Target, a DUF5348 domain-containing protein from Paenibacillaceae: MIGQWNKMTYDRDAACWVVQLVGGVYGLHCGEFMEIRVGDRGIPCRLELDRDWYVVMREACFYLRKKDYYQVKI

Starting nanobody: QVQLQESGGGLVQPGGSLTLSCAASGYTDGIVFMGWFRQAPGKENEGVAAIFVKIGYITYADSVKGRFTISRDNAKDTVYLRMNSLKPEDTAIYYCASLRYHRSTGSRTRYWGQGTQVTVSS

The predicted pose of the binder on its target:
């Protein structure tokens, strides 16, 4: 069964990443726990901020690009 | 549908230890993660530690690595946060949080406890 993915984008006015949900927009905090889509899989991760935003997962981390959007489960 | 109840907070001296617990009750099938957030006075909420239950992935905020340990009792739907070497900076309200996936609808719901105060002061 395919789970629902939600669009995560950077909100420059709020200076944080936000997730589009059915009932509204959820602003993410530093340390947020989520699943982020890589290919066709959802990878558990933690959202962090140190100079720039990045996600930390079991075997990797990568910086988020503010011009891009990501698919997450939150 | 899911209720989260924290316990174990309190006043402790720097260098001391506390163990928080969070019991989940109600319809607990489909839990994606259980974990802890904290909010210090005048600060934004921040994630502290979580267990993603399917694959057993455990993650910690950098500020607590090596000092805090999260664990889960699968039989009781309970997670624990063992906090050692506590610092005044760890003073906060600690909230248990969980994300539940509903297979029948594909929807997700995030649940929060009411919080438990941890104060680290001499």
């Amino acid at each position: 069964m395919i789970g629902q993915w939600n669009k995560m984008t950077y909100d420059r006015d709020a200076a944080c990443w936000v997730v589009q949900l059915v009932g509204g927009v959820y602003g993410l905090h530093c340390g947020e726990f989520m699943e982020i889509r890589v290919g066709d899989r959802g990878i558990p991760c933690r959202l962090e901020l140190d100079r720039d935003w990045y996600v930390v997962m079991r075997e990797a981390c990568f910086y988020l690009r503010k011009k891009d959007y990501y698919q997450v489960k939150i | 549908q899911v209720q989260l109840q924290e316990s174990g907070g309190g006043l402790v001296q720097p260098g001391g230890s506390l163990t928080l617990s969070c019991a989940a009750s109600g319809y607990t099938d489909g839990i994606v993660f259980m974990g802890w957030f904290r909010q210090a006075p005048g600060k934004e909420n921040e994630g502290v530690a979580a267990i993603f239950v399917k694959i057993g992935y455990i993650t910690y905020a950098d500020s607590v690595k090596g000092r805090f340990t999260i664990s889960r009792d699968n039989a009781k739907d309970t997670v624990y946060l063992r906090m050692n070497s506590l610092k005044p900076e760890d003073t906060a309200i600690y909230y248990c949080a969980s994300l539940r996936y509903h297979r029948s609808t594909g929807s997700r719901t995030r649940y929060w406890g009411q919080g438990t105060q941890v104060t680290v002061s001499s």

The site lies mostly on the target's strands, where Phe33, Met34 and Pro44 offer nonpolar surface among the charged Glu32, Glu35, Arg46 and Lys73. Neighbouring loops add His29, Cys30, Met57, Arg58 and Ile74. The nanobody meets this surface with its three CDR loops and part of its framework.

Numbering runs sequentially along each chain, without an antibody scheme, and every swap is in the binder. All structures and outcomes here are computed, and none has been tested experimentally.

## Trial 1: position 55

Ile55 in CDR2 rests on target Pro44, and its backbone hydrogen-bonds to target Arg58. What follows from Ile55 to Gln?

Prediction: The modelled interface improves, and this becomes the running best. Gln55 keeps both contacts and adds a hydrogen bond to target Glu35. The gain probably comes from its amide, which can engage a carboxylate as isoleucine cannot.

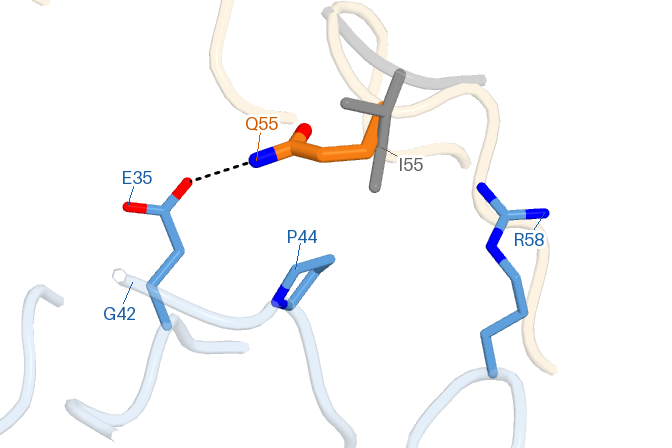
Ile55 to Gln near target Glu35, Pro44 and Arg58, with the old side chain gray, the new one orange and target residues blue. The close-ups each come from a single predicted structure, whose polar contacts are dashed; a bond that most other predictions lack is treated as absent in the text.

## Trial 2: positions 56, 57 and 99

In CDR2, Gly56 grazes target Arg58, while Tyr57 lies against target Pro44, Met57 and Arg58 and hydrogen-bonds to the target's Val56 backbone. Leu99 in CDR3 touches target Ile74. How do Gly56 to Ser, Tyr57 to Leu and Leu99 to Tyr fare together?

Prediction: The variant ranks far lower, with no reliable placement on the target. Losing the well-connected ring at 57 may matter, but the three effects cannot be separated.

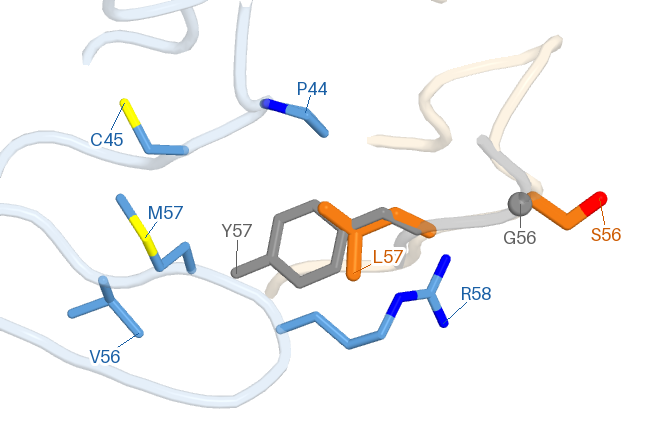
Tyr57 to Leu and Gly56 to Ser, laid onto the earlier design's pose, near target Pro44, Val56, Met57 and Arg58.

## Trial 3: position 57

Tyr57 to Phe keeps the ring against target Pro44, Met57 and Arg58 as an option but removes the hydroxyl, the likely partner of the target's Val56 backbone. What does that do?

Prediction: The swap is predicted to weaken binding greatly, leaving the pose uncertain. That hydrogen bond may help anchor CDR2 in this particular design.

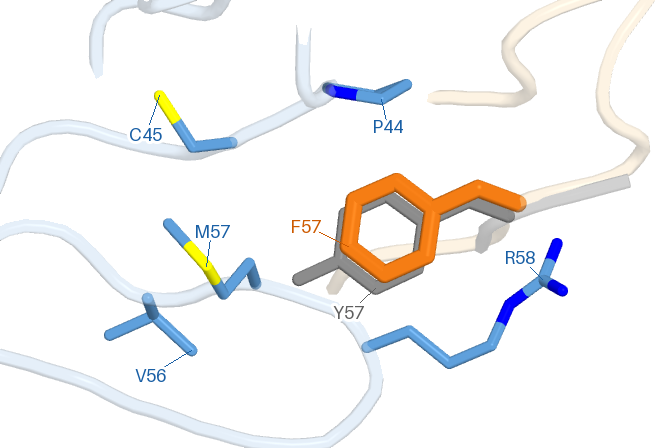
Tyr57 to Phe beside target Pro44, Val56, Met57 and Arg58.

## Trial 4: position 55

Gln55 hydrogen-bonds to target Glu35, touches target Pro44 and reaches target Arg58 through its backbone. How does Gln55 to Lys compare?

Prediction: Predicted affinity is far lower, and no dependable pose emerges. Lysine could in principle pair with the glutamate, but its positive charge may sit poorly near target Arg58.

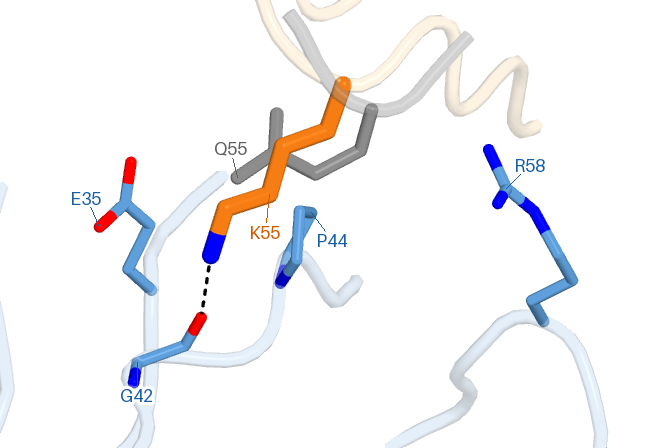
Gln55 to Lys among target Glu35, Pro44 and Arg58.

## Trial 5: position 108

Arg108 in CDR3 forms a salt bridge with target Glu35 but also lies against the like-charged target Lys73. What comes of Arg108 to Tyr?

Prediction: The variant ranks about level, and Arg108 stays. Tyr108 leans on target Lys73 and hydrogen-bonds to it, while binder Val32 meets target Glu35 and binder Tyr101 meets target Met1. These contacts and the relief of repulsion may roughly offset the lost salt bridge.

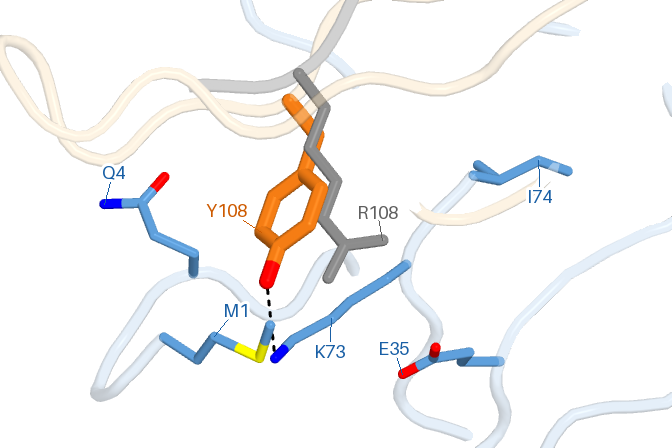
Arg108 to Tyr near target Glu35, Lys73 and Ile74.

## Trial 6: position 50

Ala50 in CDR2 sits against the ring of target Phe33. What happens with the longer side chain of Ala50 to Met?

Prediction: The modelled interface deteriorates sharply, and the nanobody has no settled position. Methionine suits aromatic neighbours chemically, so lack of room is the likelier problem.

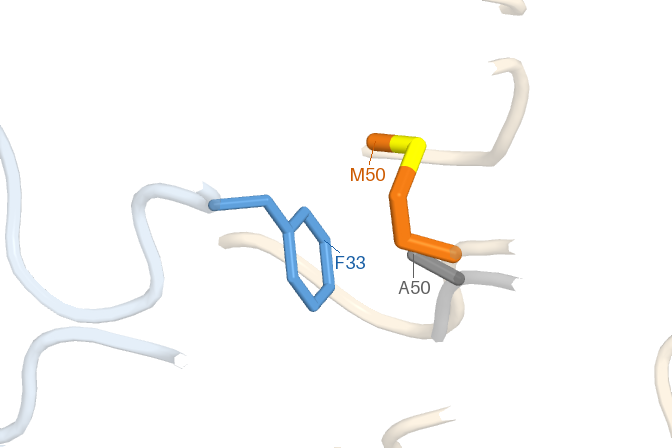
Ala50 to Met beside target Phe33.

## Trial 7: positions 32, 55 and 108

Val32 in CDR1 brushes target Glu35, Gln55 hydrogen-bonds to that glutamate, and Arg108 forms a salt bridge with it. What of Val32 to Leu, Gln55 to Asp and Arg108 to Tyr combined?

Prediction: The combination ranks far lower and yields no trustworthy pose. Tyr108 alone was neutral, so one suspect is Asp55, which would bring negative charge toward target Glu35, though it is not tested alone.

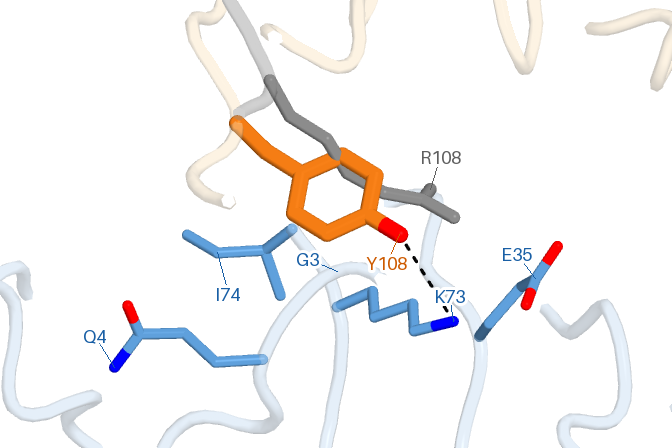
Arg108 to Tyr, one of this trial's swaps, near target Glu35, Lys73 and Ile74.

## Trial 8: positions 52, 57 and 110

Phe52 in CDR2 covers target Phe33, Met34 and Pro44, and Tyr57 adjoins it on that proline. Arg110 in CDR3 pairs with target Glu32 and hydrogen-bonds to the target's Phe33 backbone. Where do Phe52 to Val, Tyr57 to Leu and Arg110 to Thr lead?

Prediction: Predicted affinity is much lower, with the pose unresolved. Giving up aromatic packing and a charge pair at once probably removes too much, but no single swap can be blamed.

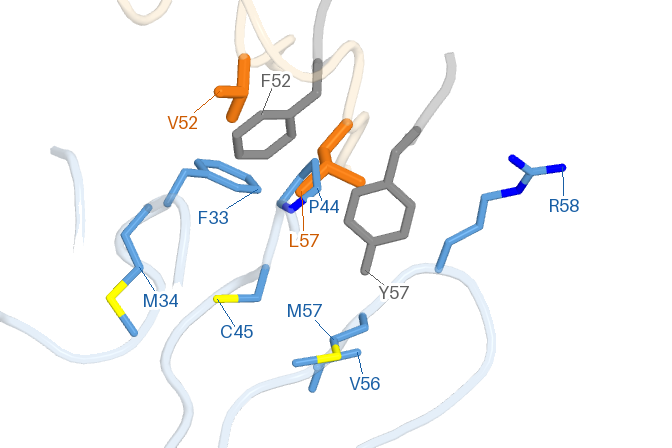
Tyr57 to Leu and Phe52 to Val near target Phe33, Met34, Pro44, Met57 and Arg58.

## Trial 9: position 33

The binder's own Phe33, in CDR1, presses on the target's Phe33. What is the effect of Phe33 to Ala?

Prediction: The swap is predicted to strengthen binding and joins the running best. Ala33 still touches the target's ring, which loses binder Thr59 but gains packing from binder Ala97 and Arg110. Binder Tyr57 also reaches target Cys45. The smaller residue seems to let the target's ring settle further into the nanobody.

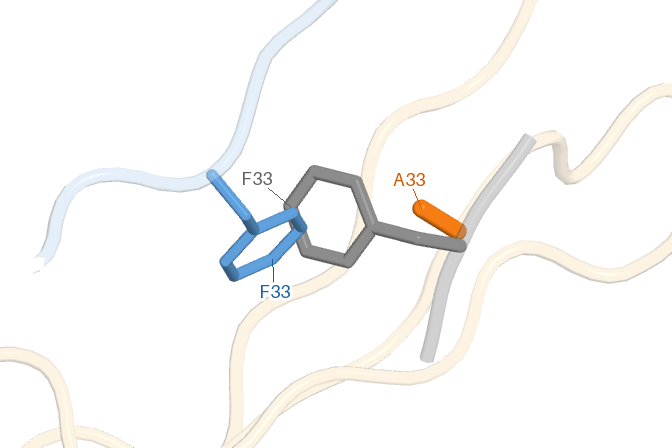
Binder Phe33 to Ala facing target Phe33.

## Trial 10: position 52

Phe52 lies across target Phe33, Met34 and Pro44. How does Phe52 to Tyr change matters?

Prediction: The modelled interface deteriorates badly, with no convincing placement. The added hydroxyl may point into a largely nonpolar patch without finding a partner.

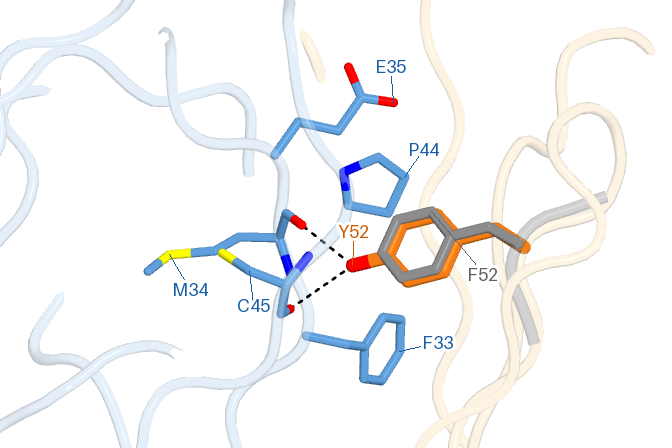
Phe52 to Tyr near target Phe33, Met34, Glu35 and Pro44.

## Trial 11: positions 32, 54 and 101

Val32 only skims target Glu35, and neither Lys54 in CDR2 nor Tyr101 in CDR3 holds a steady contact. What results from Val32 to Leu, Lys54 to Asp and Tyr101 to Ser?

Prediction: The variant ranks higher, and all three swaps are carried forward. Leu32 lightly touches target Glu35 and Lys73, while Asp54 and Ser101 make no lasting contact. Binder Phe52 gains target Glu35, binder Leu99 gains target Lys73, and binder Arg110 replaces Arg108 on target Ile74. The benefit may be indirect, and these contacts do not reveal which swap provides it.

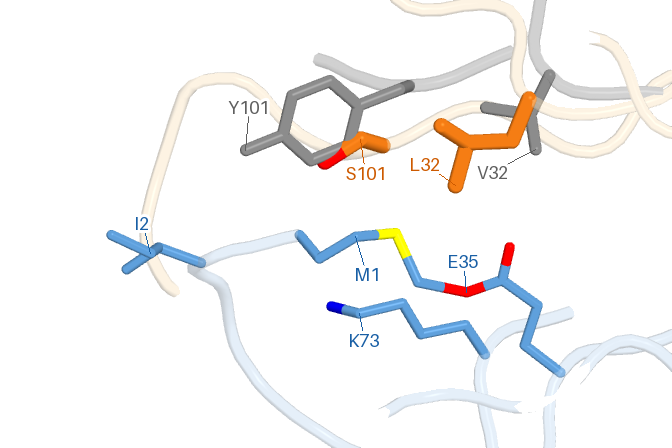
Tyr101 to Ser and Val32 to Leu near target Met1, Ile2, Glu35 and Lys73.

## Trial 12: positions 52 and 57

Phe52 now spans target Phe33, Met34, Glu35 and Pro44. Tyr57 touches target Pro44, Cys45, Met57 and Arg58 and bonds to the target's Val56 backbone. What do Phe52 to Trp and Tyr57 to Phe do together?

Prediction: Predicted affinity is higher, making this the running best. Trp52 covers the same residues, while Phe57 gives up target Cys45 and the hydrogen bond. Binder Gln55 loses target Glu35 and Pro44, and binder Phe37 loses target His29. In exchange, binder Arg108 regains its salt bridge to target Glu35 and its packing on target Lys73, and the binder's Gly106 backbone bonds to that lysine.

Phe57 was costly in trial 3, so its effect depends on context. The broader tryptophan ring or the intervening swaps may make the hydroxyl dispensable.

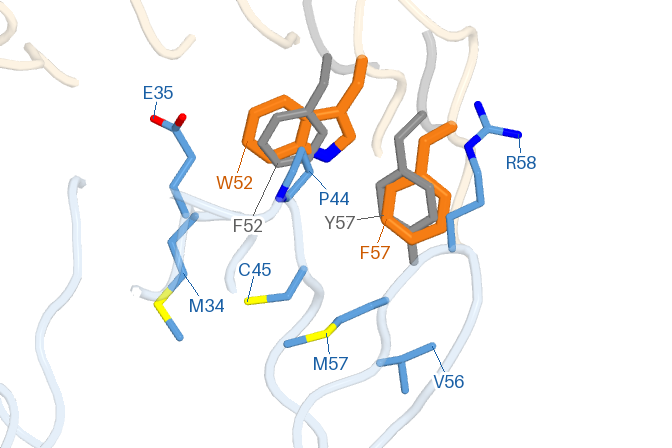
Phe52 to Trp and Tyr57 to Phe near target Met34, Glu35, Pro44, Met57 and Arg58.

## Trial 13: position 108

Arg108 pairs with target Glu35 and rests on target Lys73 and Ile74. How does Arg108 to Tyr fare in this setting?

Prediction: The swap is predicted to weaken binding, so Arg108 remains. Tyr108 touches the same residues and hydrogen-bonds to target Glu35, as binder Trp52 now does, but the salt bridge goes, along with the bond from binder Gly106 to target Lys73. Those losses may explain why a once neutral swap now carries a cost.

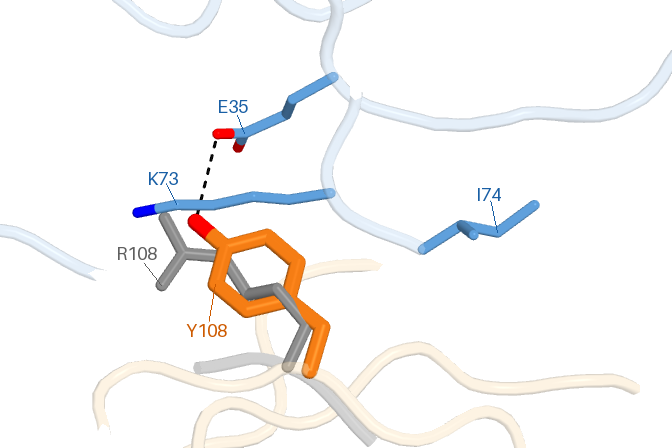
Arg108 to Tyr beside target Glu35, Lys73 and Ile74.

## Trial 14: positions 32 and 35

In CDR1, Leu32 brushes target Glu35 and Gly35 lies just within reach of target Phe33. What follows from Leu32 to Val with Gly35 to Asn?

Prediction: The pair ranks far lower and gives no reliable pose. Earlier designs accommodated Val32, so the likelier cause is asparagine adding polar bulk beside the target's ring.

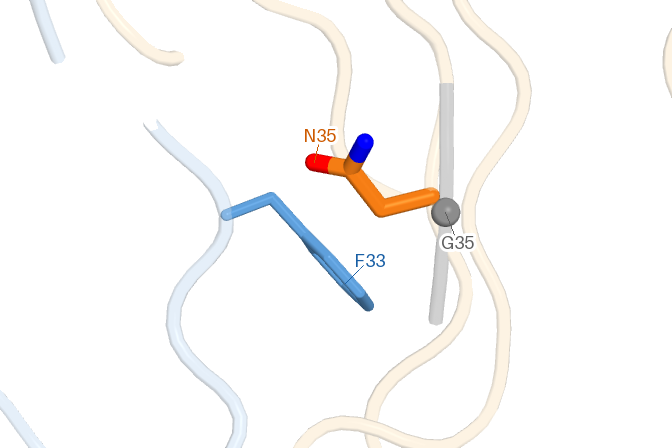
Gly35 to Asn beside target Phe33.

## Trial 15: positions 52 and 58

Trp52 covers target Phe33, Met34, Glu35 and Pro44, whereas Ile58 in CDR2 has no steady target contact. What about Trp52 to Phe with Ile58 to Thr?

Prediction: The modelled interface deteriorates greatly. Phe52 no longer reaches target Glu35, Thr58 makes no lasting contact, and binder Gly106 loses its bond to target Lys73. The smaller ring may contribute, but so might a change in how residue 58 supports the loop.

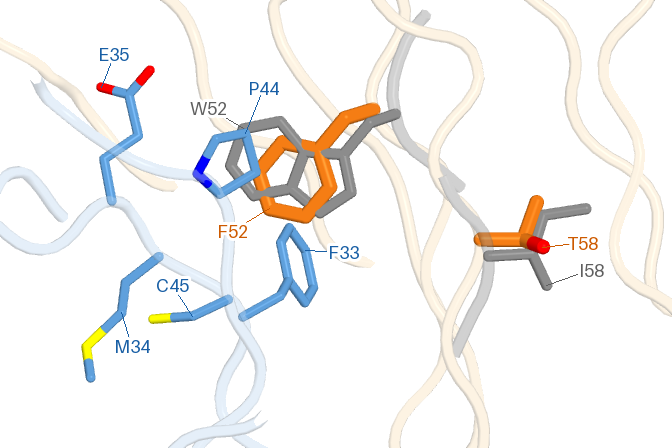
Trp52 to Phe and Ile58 to Thr, with target Phe33, Met34, Glu35 and Pro44.

## Trial 16: positions 52, 102 and 108

Trp52 and Arg108 both contact target Glu35, while His102 in CDR3 touches nothing consistently. How do Trp52 to Phe, His102 to Asp and Arg108 to Tyr compare with the running best?

Prediction: Predicted affinity is lower. Phe52 keeps the tryptophan's partners, Asp102 finds none, and Tyr108 touches only target Lys73. Binder Gln55 recovers target Glu35 and Pro44, but the salt bridge and binder Gly106's hydrogen bond disappear. Tyr108 alone was unfavorable in trial 13 and could account for the decline.

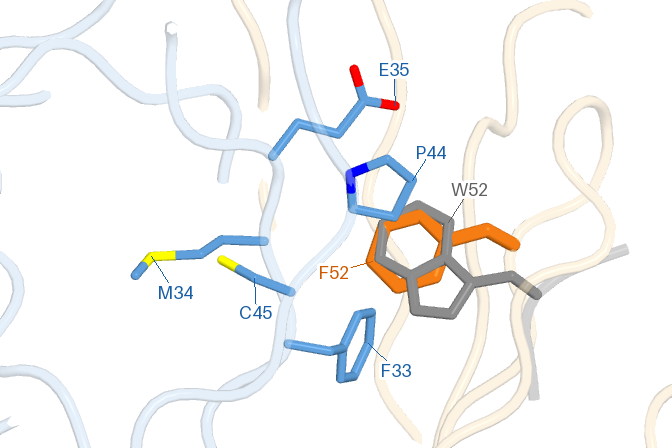
Trp52 to Phe, one of this trial's swaps, near target Phe33, Met34, Glu35 and Pro44.

## Trial 17: positions 33, 56 and 108

Ala33 touches target Phe33, Gly56 grazes target Arg58, and Arg108 links target Glu35, Lys73 and Ile74. What comes of Ala33 to Val, Gly56 to His and Arg108 to Asn?

Prediction: The variant ranks lower. Val33 stays on the target's ring, the His56 backbone bonds to target Arg58, and Asn108 touches target Lys73 and bonds to the target's Gln4 backbone. Again the salt bridge and binder Gly106's hydrogen bond are missing, a plausible cause, though the swaps are not isolated.

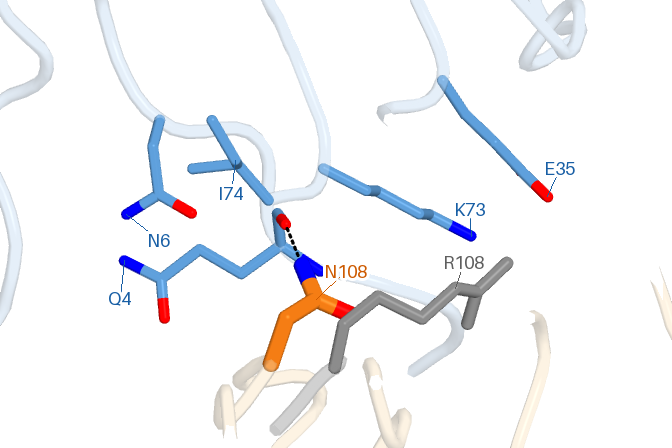
Arg108 to Asn, one of this trial's swaps, near target Gln4, Glu35, Lys73 and Ile74.

## Trial 18: position 59

Thr59 in CDR2 lies against target Arg46. What does Thr59 to Ile do?

Prediction: The swap is predicted to weaken binding severely, and the pose becomes uncertain. A larger, purely nonpolar side chain probably fits poorly beside the charged arginine.

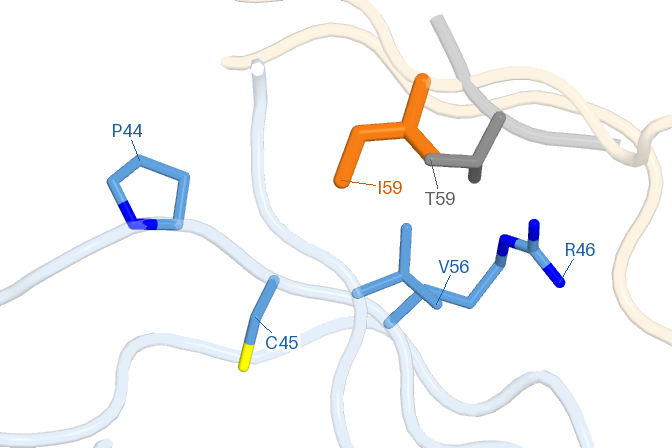
Thr59 to Ile near target Pro44, Cys45, Arg46 and Val56.

## The design and the target

The overall best comes from trial 12. It ranks far higher than the start, with a confidently predicted interface, and carries the changes Leu32, Ala33, Trp52, Asp54, Gln55, Phe57 and Ser101.

Final sequence: QVQLQESGGGLVQPGGSLTLSCAASGYTDGILAMGWFRQAPGKENEGVAAIWVDQGFITYADSVKGRFTISRDNAKDTVYLRMNSLKPEDTAIYYCASLRSHRSTGSRTRYWGQGTQVTVSS

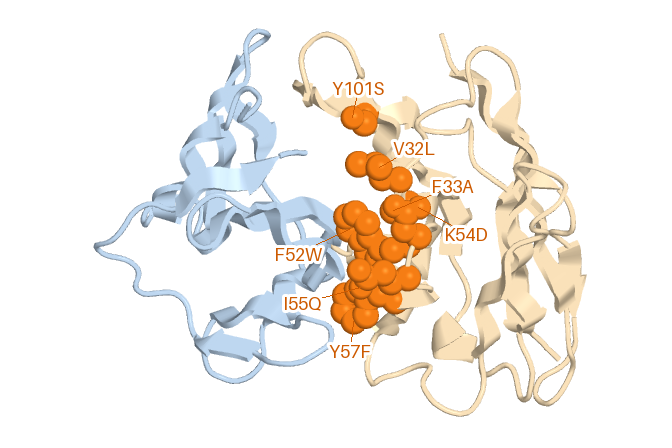
The whole final complex, with the target pale blue, the binder pale orange and side chains that differ from the start as orange spheres.

The predictions favor a binder that leaves room for target Phe33. Binder Ala33, Ala50 and Ala97 surround that ring with Phe37 and Trp52, and Gly35 is probably best left small. Around target Pro44 they favor aromatic side chains, with Trp52 and Phe57 supported as a pair, and a neutral glutamine at binder position 55.

At the polar edges, they favor binder Arg108 facing target Glu35 and a small, polar Thr59 against target Arg46. Binder Arg110 paired with target Glu32 persists, though it is never tested alone, and backbone hydrogen bonds from binder Gly47, Gln55 and Gly106 reach target Cys30, Arg58 and Lys73.

The predictions argue against bulk at binder positions 33 and 50, tyrosine at 52, lysine at 55 and isoleucine at 59. At 57 and 108, the same swap fares differently as the rest of the binder changes, so each choice there needs judging alongside its neighbours.